The starting design is a 65-residue minibinder that lays its first strand alongside a strand of its target, N-alpha-acetyltransferase 40 from Ascaridoidea (possibly one domain of it). All structures and outcomes here are model predictions, so experiments might show something different.

Target sequence: MPNPVQALKCPIPAETPSGEQLSYSFLWGTHLDDELFAWIFNLFVNNMRTFYELSQWGYDEVSKKQELTATTSRYIIVRNANGTPIAYCHYRFDMDHDSAVVYCFEIQVEEKYQSHGIGTIMISILESLGRK

Starting binder: MKISPKARILSFVLNLDDDTVRLRIMIVEEEDGKTTATVVEIEDISIEEFRSLVNSKPFRLAFGI

Modelled complex:
């Protein structure tokens, strides 16, 4: 499926509550350039590092960077009208017994865009991808 | 004493042949100046239940999505 957004049968919000246009793109983890990777990693750290450190999992920077750049990793990247990335979804396809599954490693959204349904749209995209 | 739970989605697995989801979340609690973070795994959620949950406004506000 060359454009998974077009495979969806439901409307996808084109704007933020402030009226800002959003775009969605799809990338393999091996195609992240250094700037995009740095943004992804910094967003994860800003949103999640403290929670990981407080949890029974702890935080391992080397392990997280290896996970983000694995050859099986795939990304949905959301950008605002200026082309600035504002959210991502890190996922892969996998096998669980005899079923193909979609494994979502995380969804991260810039703070000012949180709670506006962007994450829910990405989850809807993942479901559509898995049904193909 | 004040409890202000916070939550985050850590990861989830969609099995679309079985229409089930396995969901991992983190619950952050503060009590008497102490902060704890607990990972909780929820198995065998139906896709219909998961879809309804993530589309709800209270969930999107609580989980930041």
């Amino acid at each position: 499926m060359p454009n998974p957004v077009q495979a969806l049968k439901c409307p996808i919000p084109a704007e933020t509550p402030s009226g800002e246009q959003l775009s969605y793109s799809f990338l393999w983890g091996t195609h992240l350039d250094d700037e995009l990777f740095a943004w992804i990693f910094n967003l994860f750290v800003n949103n999640m590092r403290t929670f990981y450190e407080l949890s029974q999992w702890g935080y391992d920077e080397v392990s997280k960077k290896q996970e983000l750049t694995a050859t099986t990793s795939r990304y949905i990247i959301v950008r605002n009208a200026n082309g600035t990335p504002i959210a991502y979804c890190h996922y892969r396809f996998d096998m669980d017994h005899d079923s193909a599954v979609v494994y979502c490693f995380e969804i991260q959204v810039e703070e000012k865009y949180q709670s506006h349904g962007i994450g829910t749209i990405m989850i809807s995209i993942l479901e559509s991808l898995g049904r193909k | 004493m004040k409890i202000s739970p916070k939550a985050r989605i850590l990861s989830f697995v969609l099995n679309l042949d079985d229409d089930t989801v396995r969901l991992r979340i983190m619950i952050v609690e503060e009590e008497d100046g102490k902060t704890t973070a607990t990972v909780v795994e929820i198995e065998d959620i139906s896709i219909e239940e998961f879809r309804s949950l993530v589309n709800s406004k209270p969930f999107r506000l609580a989980f930041g999505i």

Binder Phe12 and Leu14 form backbone hydrogen bonds with target Cys104 and Val102. Together with binder Phe50, Arg51 and Val54, they also meet the target helix bearing Ile123, Leu126 and Glu127. Elsewhere, the binder's sheet covers target Phe51, Tyr52, Leu54 and Trp57. This design is the current lead until a candidate improves on it.

## Candidate 1

With L14Q, L16V, D17N and R51E, predicted binding is much weaker. Binder Gln14 keeps the strand pairing but loses leucine's packing against target Val102 and Leu126. In the binder's first helix, Glu51 turns a salt bridge with target Glu127 into a meeting of like charges. Either change could be costly.

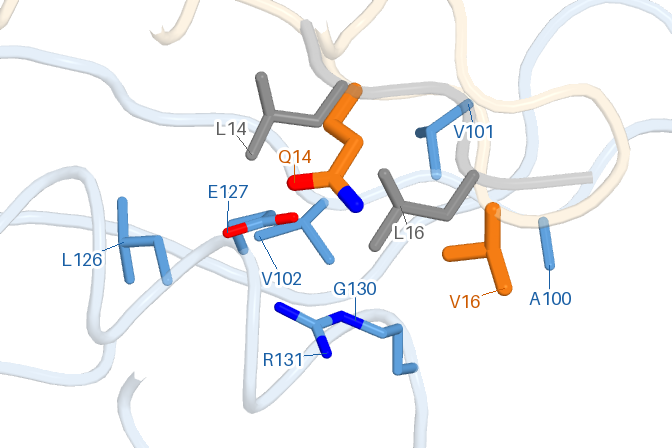
L14Q and L16V near target Val102, Leu126 and Glu127, with old side chains gray, new ones orange and target residues blue. These views use one predicted model apiece and draw its polar contacts as dashes; some don't hold up in repeat predictions, and the text doesn't count them.

## Candidate 2

The first-strand pair V13T and L14I is predicted to be neutral and is not kept. Binder Thr13 loses contact with target Tyr103, and Ile14 no longer rests against target Val102 and Leu126. A new backbone bond from binder Leu16 to target Ala100 may compensate.

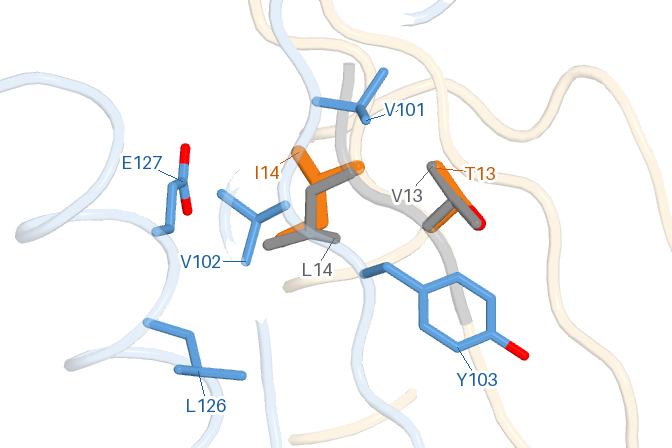
V13T and L14I beside target Val101, Val102, Tyr103 and Leu126.

## Candidate 3

L14I, L16P, A37V and T38D leave the modelled interaction about the same, so the current lead stays. In the binder's loop, Pro16 retains target Gly130 but gives up Glu127 and Arg131. On the third strand, binder Val37 reaches target Phe51, a nonpolar gain that may offset those losses.

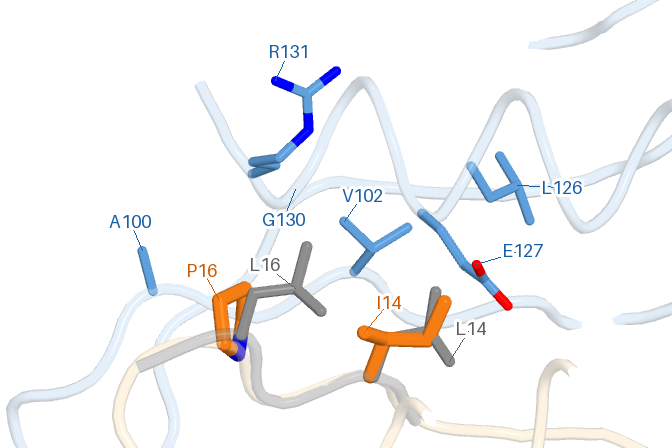
L14I and L16P with target Val102, Glu127, Gly130 and Arg131.

## Candidate 4

The combination of R8D, A37E and V54E is far inferior by the score. Binder Asp8 loses arginine's contact with target Met48, while Glu37 and Glu54 lie against target Leu54 and Ile123, respectively. Stripping water from carboxylates to place them on such nonpolar surfaces is probably expensive.

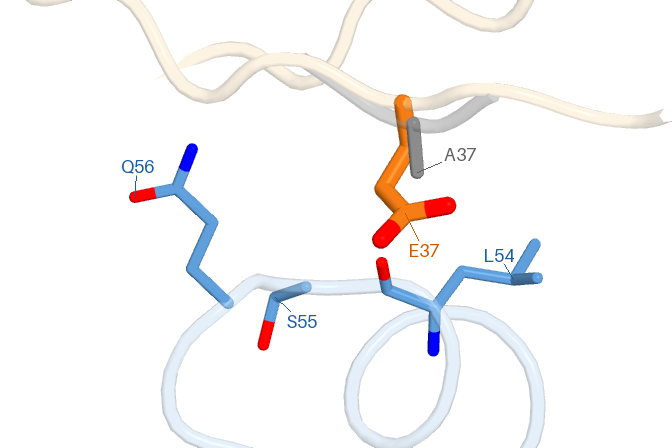
A37E near target Leu54, Ser55 and Gln56, with the old binder overlaid on the new pose.

## Candidate 5

The modelled interaction gets weaker with L10Y, L14Y, V54N and I65T. The binder's new tyrosines hydrogen-bond to target Trp57 and Arg131, but Tyr14 gives up packing with target Val102 and Leu126. At the binder's tail, Thr65 loses the backbone bonds to target Gly117, Ile118 and Gly119. The new polar contacts apparently do not repay these losses.

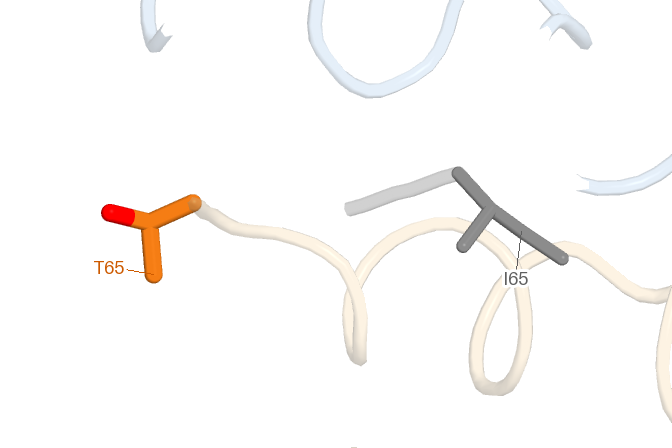
I65T, with the old binder overlaid on the new pose and no target residue near enough to draw.

## Candidate 6

F12P with R22K is predicted to be strongly deleterious. Binder Pro12 retains a backbone bond to target Cys104 but cannot span Ile107, Ile123 and Leu126 on the target as phenylalanine does. Since binder Arg22 only grazes target Asp96 to begin with, the likelier cause is the missing aromatic ring, together with proline's poor fit in a strand.

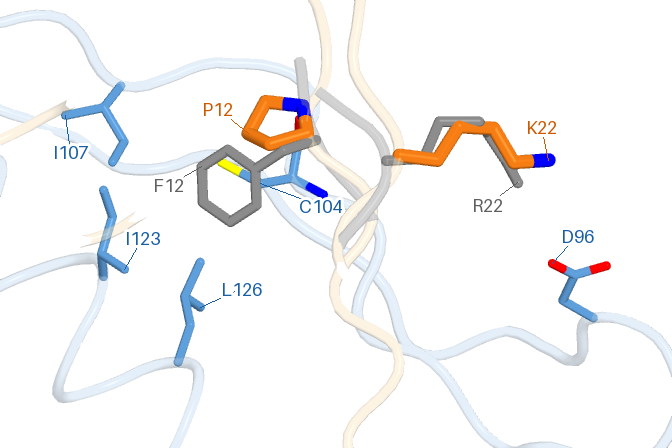
F12P and R22K with target Asp96, Cys104, Ile107, Ile123 and Leu126.

## Candidate 7

Predicted binding is far weaker after R22V, F50R and R60D. Binder Arg50 gains a salt bridge to target Glu127, but brings charge against target Ile123, and binder Phe12 and Leu14 both shed hydrophobic contacts. Binder Asp60 also loses a hydrogen bond to target Ser115. Disturbing the nonpolar cluster may outweigh the new ion pair.

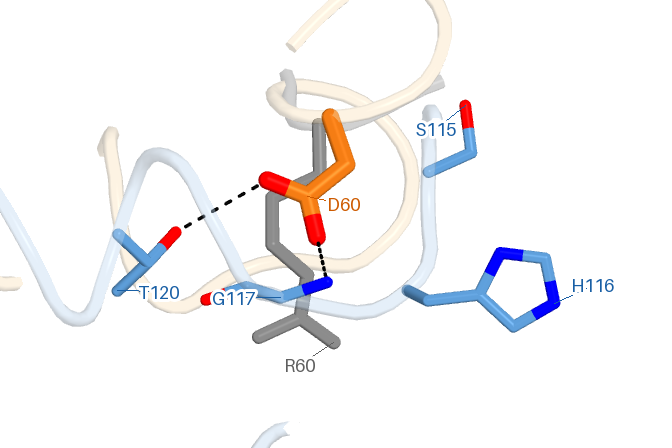
R60D beside target Ser115, His116, Gly117 and Thr120.

## Candidate 8

L10F, L16E, D17L and V54M make the modelled interaction much weaker. Despite its size, binder Phe10 loses leucine's contacts with target Tyr52 and Trp57. Binder Glu16 lets go of target Glu127 and Arg131, and Met54 lacks the backbone bond to target Thr120. The losses are too scattered to blame one substitution.

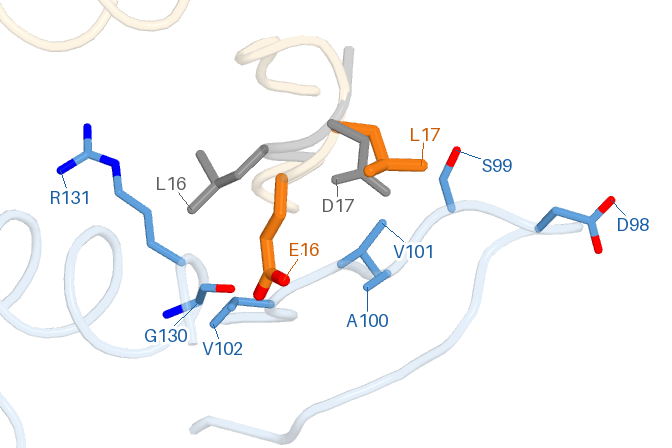
L16E and D17L near target Ser99, Gly130 and Arg131.

## Candidate 9

A design carrying L14E, L16Y, A37S and G64S is inferior by the score. The binder adopts a different pose, in which its residues 14 and 16 sit by target Gly117 and the backbone bond to target Val102 is gone. A charge at the formerly hydrophobic position 14 may help drive this move.

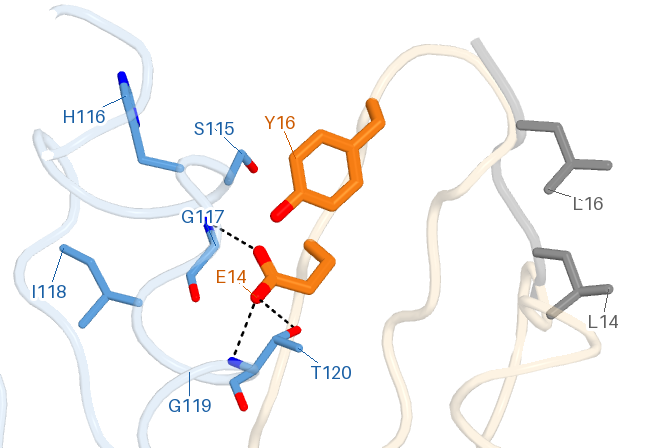
L14E and L16Y near target Gly117 and Thr120, with the old binder overlaid on the new pose.

## Candidate 10

With L10A and A37V, predicted binding is stronger, and this becomes the current lead. Binder Val37 adds target Phe51 to its existing neighbours, target Leu54 and Ser55. Binder Ala10 loses target Tyr52 but keeps Trp57, which binder Met26 now reaches too. The smaller residue may let the sheet settle against these rings. A37V also appears in the neutral candidate 3, so its value may depend on its company.

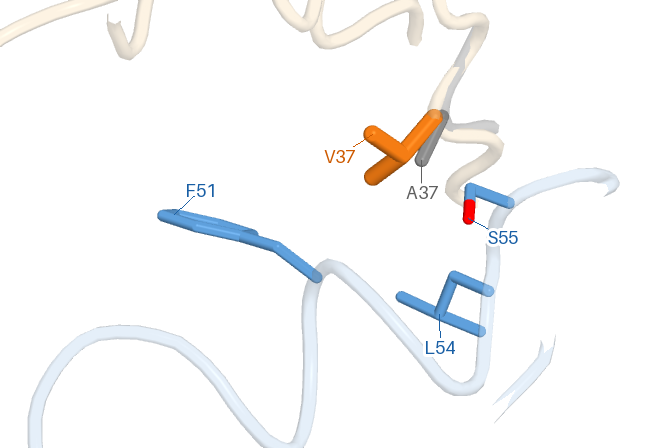
A37V against target Phe51, Leu54 and Ser55.

## Candidate 11

S11D, N15D, E31V and R60Q are together predicted to be beneficial, and all four are carried forward. On the first strand, binder Asp11 stays against target Phe105 and adds a hydrogen bond to target Tyr103, a plausible source of the gain. Binder Asp15 loosens from target Val101, Gln60 touches target Ser115 without the former hydrogen bond, and binder Val31 has no lasting target contact.

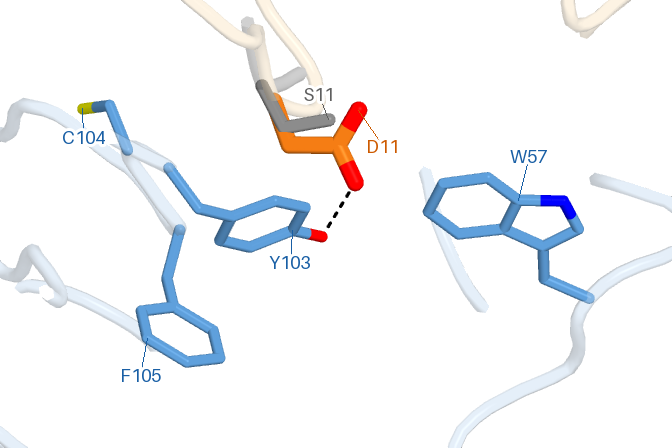
S11D among target Trp57, Tyr103, Cys104 and Phe105.

## Candidate 12

Predicted binding is essentially unchanged by L16P and T35A, and neither is kept. Proline has no amide hydrogen, and binder residue 16 loses its backbone bond to target Ala100, though it still holds target Gly130 and Arg131. Binder residue 35 only skims target Leu54 in either form.

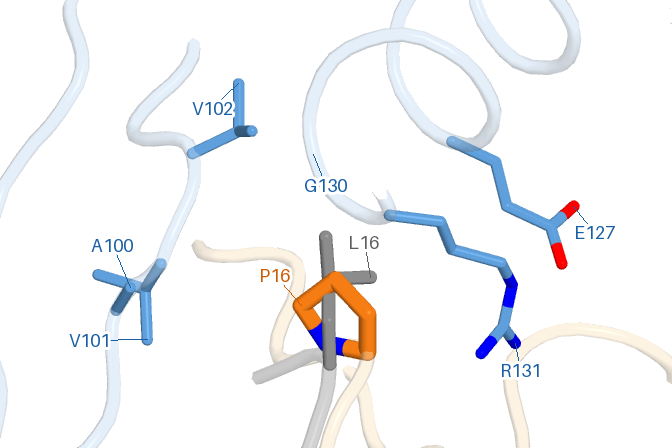
L16P near target Ala100, Glu127, Gly130 and Arg131.

## Candidate 13

The modelled interaction gets weaker under F12W, T36W, R51H and G64T. Binder Trp12 preserves the strand pairing but loses target Ile107, suggesting that the larger ring fits less well. Binder His51 replaces the salt bridge to target Glu127 with a hydrogen bond, which may add to the cost.

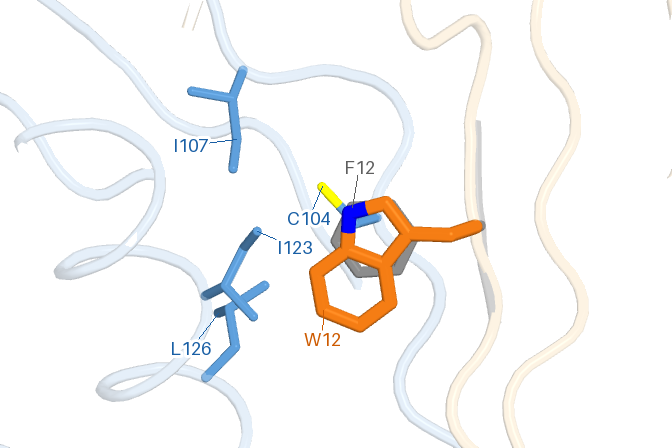
F12W among target Cys104, Ile107, Ile123 and Leu126.

## Candidate 14

D11Y, V37L, G64H and I65W give a design about level by the score, leaving the current lead in place. Binder Tyr11 loses the hydrogen bond to target Tyr103, and Leu37 the backbone bond to target Leu54. Binder Trp65 settles against target Ile107 and bonds to its backbone, perhaps balancing those losses.

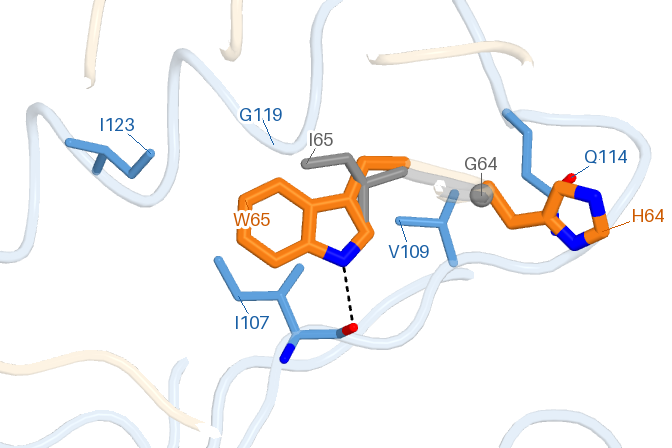
I65W and G64H near target Ile107, Val109 and Gln114.

## Candidate 15

A7E, V28M and L61K are predicted to be neutral and are left behind. Binder Met28 covers target Phe51 as valine does, and binder Glu7 remains at the fringe of that ring. Binder Lys61 eases away from target Ser115. Little of the central interface changes.

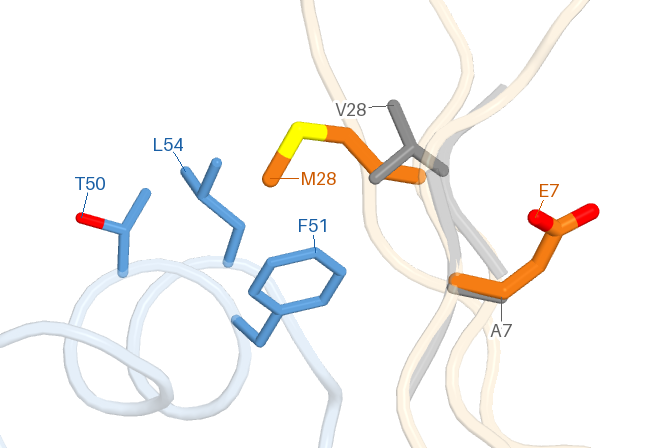
V28M and A7E beside target Thr50, Phe51 and Leu54.

## Candidate 16

Predicted binding is weaker with A10G, I47H, F50V and Q60M. Binder Gly10 and Val50 largely lose their hold on target Trp57 and Ile123, respectively, probably because they are too small. Binder Met60 stays against target Ser115, and new hydrogen bonds from binder His47 to target Glu127 and Arg131 do not rescue the set.

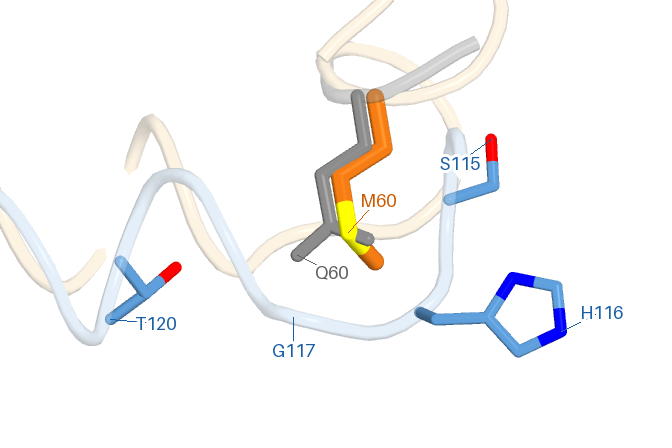
Q60M beside target Ser115, Gly117 and Thr120.

## Candidate 17

Combining A10F, F50S and N55S is predicted to be highly deleterious. Binder Ser50 loses target Ile123 altogether, and binder Ser55 scarcely reaches target Thr120. Binder Phe10 gains target Tyr52, but binder Arg24 comes off target Trp57. Removing the large hydrophobic group at position 50 is a likely contributor.

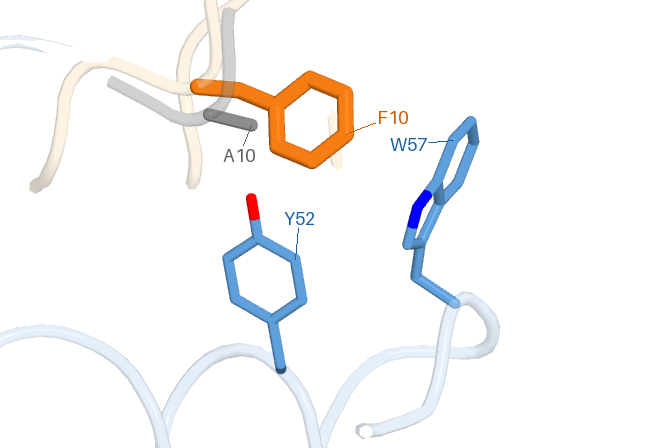
A10F next to target Tyr52 and Trp57.

## Candidate 18

A7L, K57H, L61Y and I65L yield a design that is inferior by the score. In the binder's second helix, His57 loses lysine's hydrogen bond to the backbone of target Ser115, and Tyr61 makes only glancing contact there. This looser grip on the target loop may outweigh the packing that binder Leu65 gains with target Ile107.

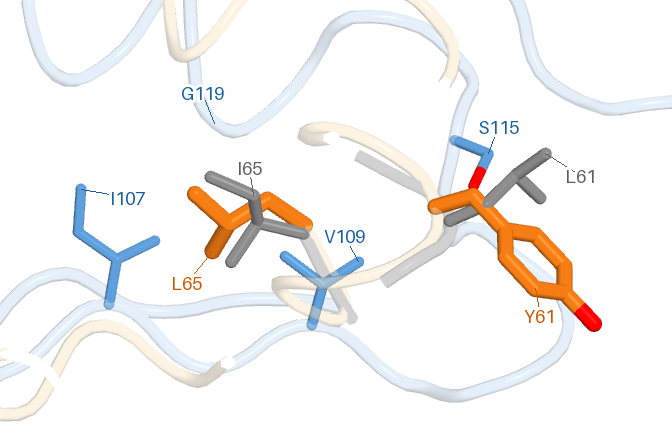
I65L and L61Y near target Ile107, Val109 and Ser115.

## Candidate 19

The modelled interaction gets stronger with V13T, D17E and E49D, and all three are kept. The longer binder Glu17 adds a hydrogen bond to target Ser99, as does the neighbouring binder Asp15. These bonds are a plausible explanation, since binder Thr13 loses target Tyr103 and binder Asp49 makes no consistent target contact, but no substitution is tested alone.

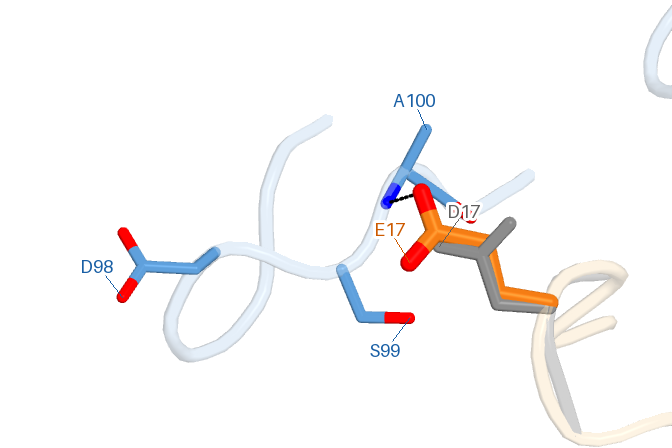
D17E beside target Asp98, Ser99 and Ala100.

## The resulting design

Candidate 19 is the best overall, with a confidently modelled interface and predicted binding far stronger than at the start. It carries L10A, S11D, V13T, N15D, D17E, E31V, A37V, E49D and R60Q.

Final binder: MKISPKARIADFTLDLEDDTVRLRIMIVEEVDGKTTVTVVEIEDISIEDFRSLVNSKPFQLAFGI

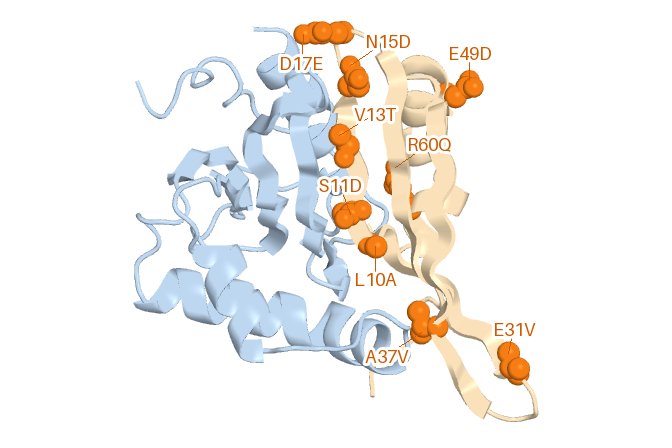
The final complex, with the target pale blue, the binder pale orange and side chains that differ from the start as orange spheres.

## What the target wants

The predictions favor a binder strand paired with target Val102 and Cys104, backed by hydrophobic side chains around target Ile123 and Leu126. Because every candidate changes several residues, the preference at each position is an inference. On the binder, the favored set is phenylalanine at 12 and 50, leucine at 14 (isoleucine is tolerated) and valine at 54, with Arg51 alongside to pair with target Glu127.

Over target Phe51, Leu54 and Trp57, the predictions favor compact nonpolar residues, namely binder Ala10 with Val37. Acidic side chains suit places where a hydroxyl partner is available: binder Asp11 by target Tyr103, and binder Asp15 and Glu17 by target Ser99. Binder Lys57 and Gln60 supply hydrogen bonds to the target loop around Ser115.

The changes to avoid in the binder are those that accompany weaker predicted binding: proline or tryptophan at 12, polar or charged residues at 14, small or charged residues at 50, larger or polar residues at 54, glycine or aromatic rings at 10, polar residues at 37, and loss of the arginine at 51. In these models, an extra hydrogen bond or salt bridge seldom makes up for disturbing the hydrophobic centre.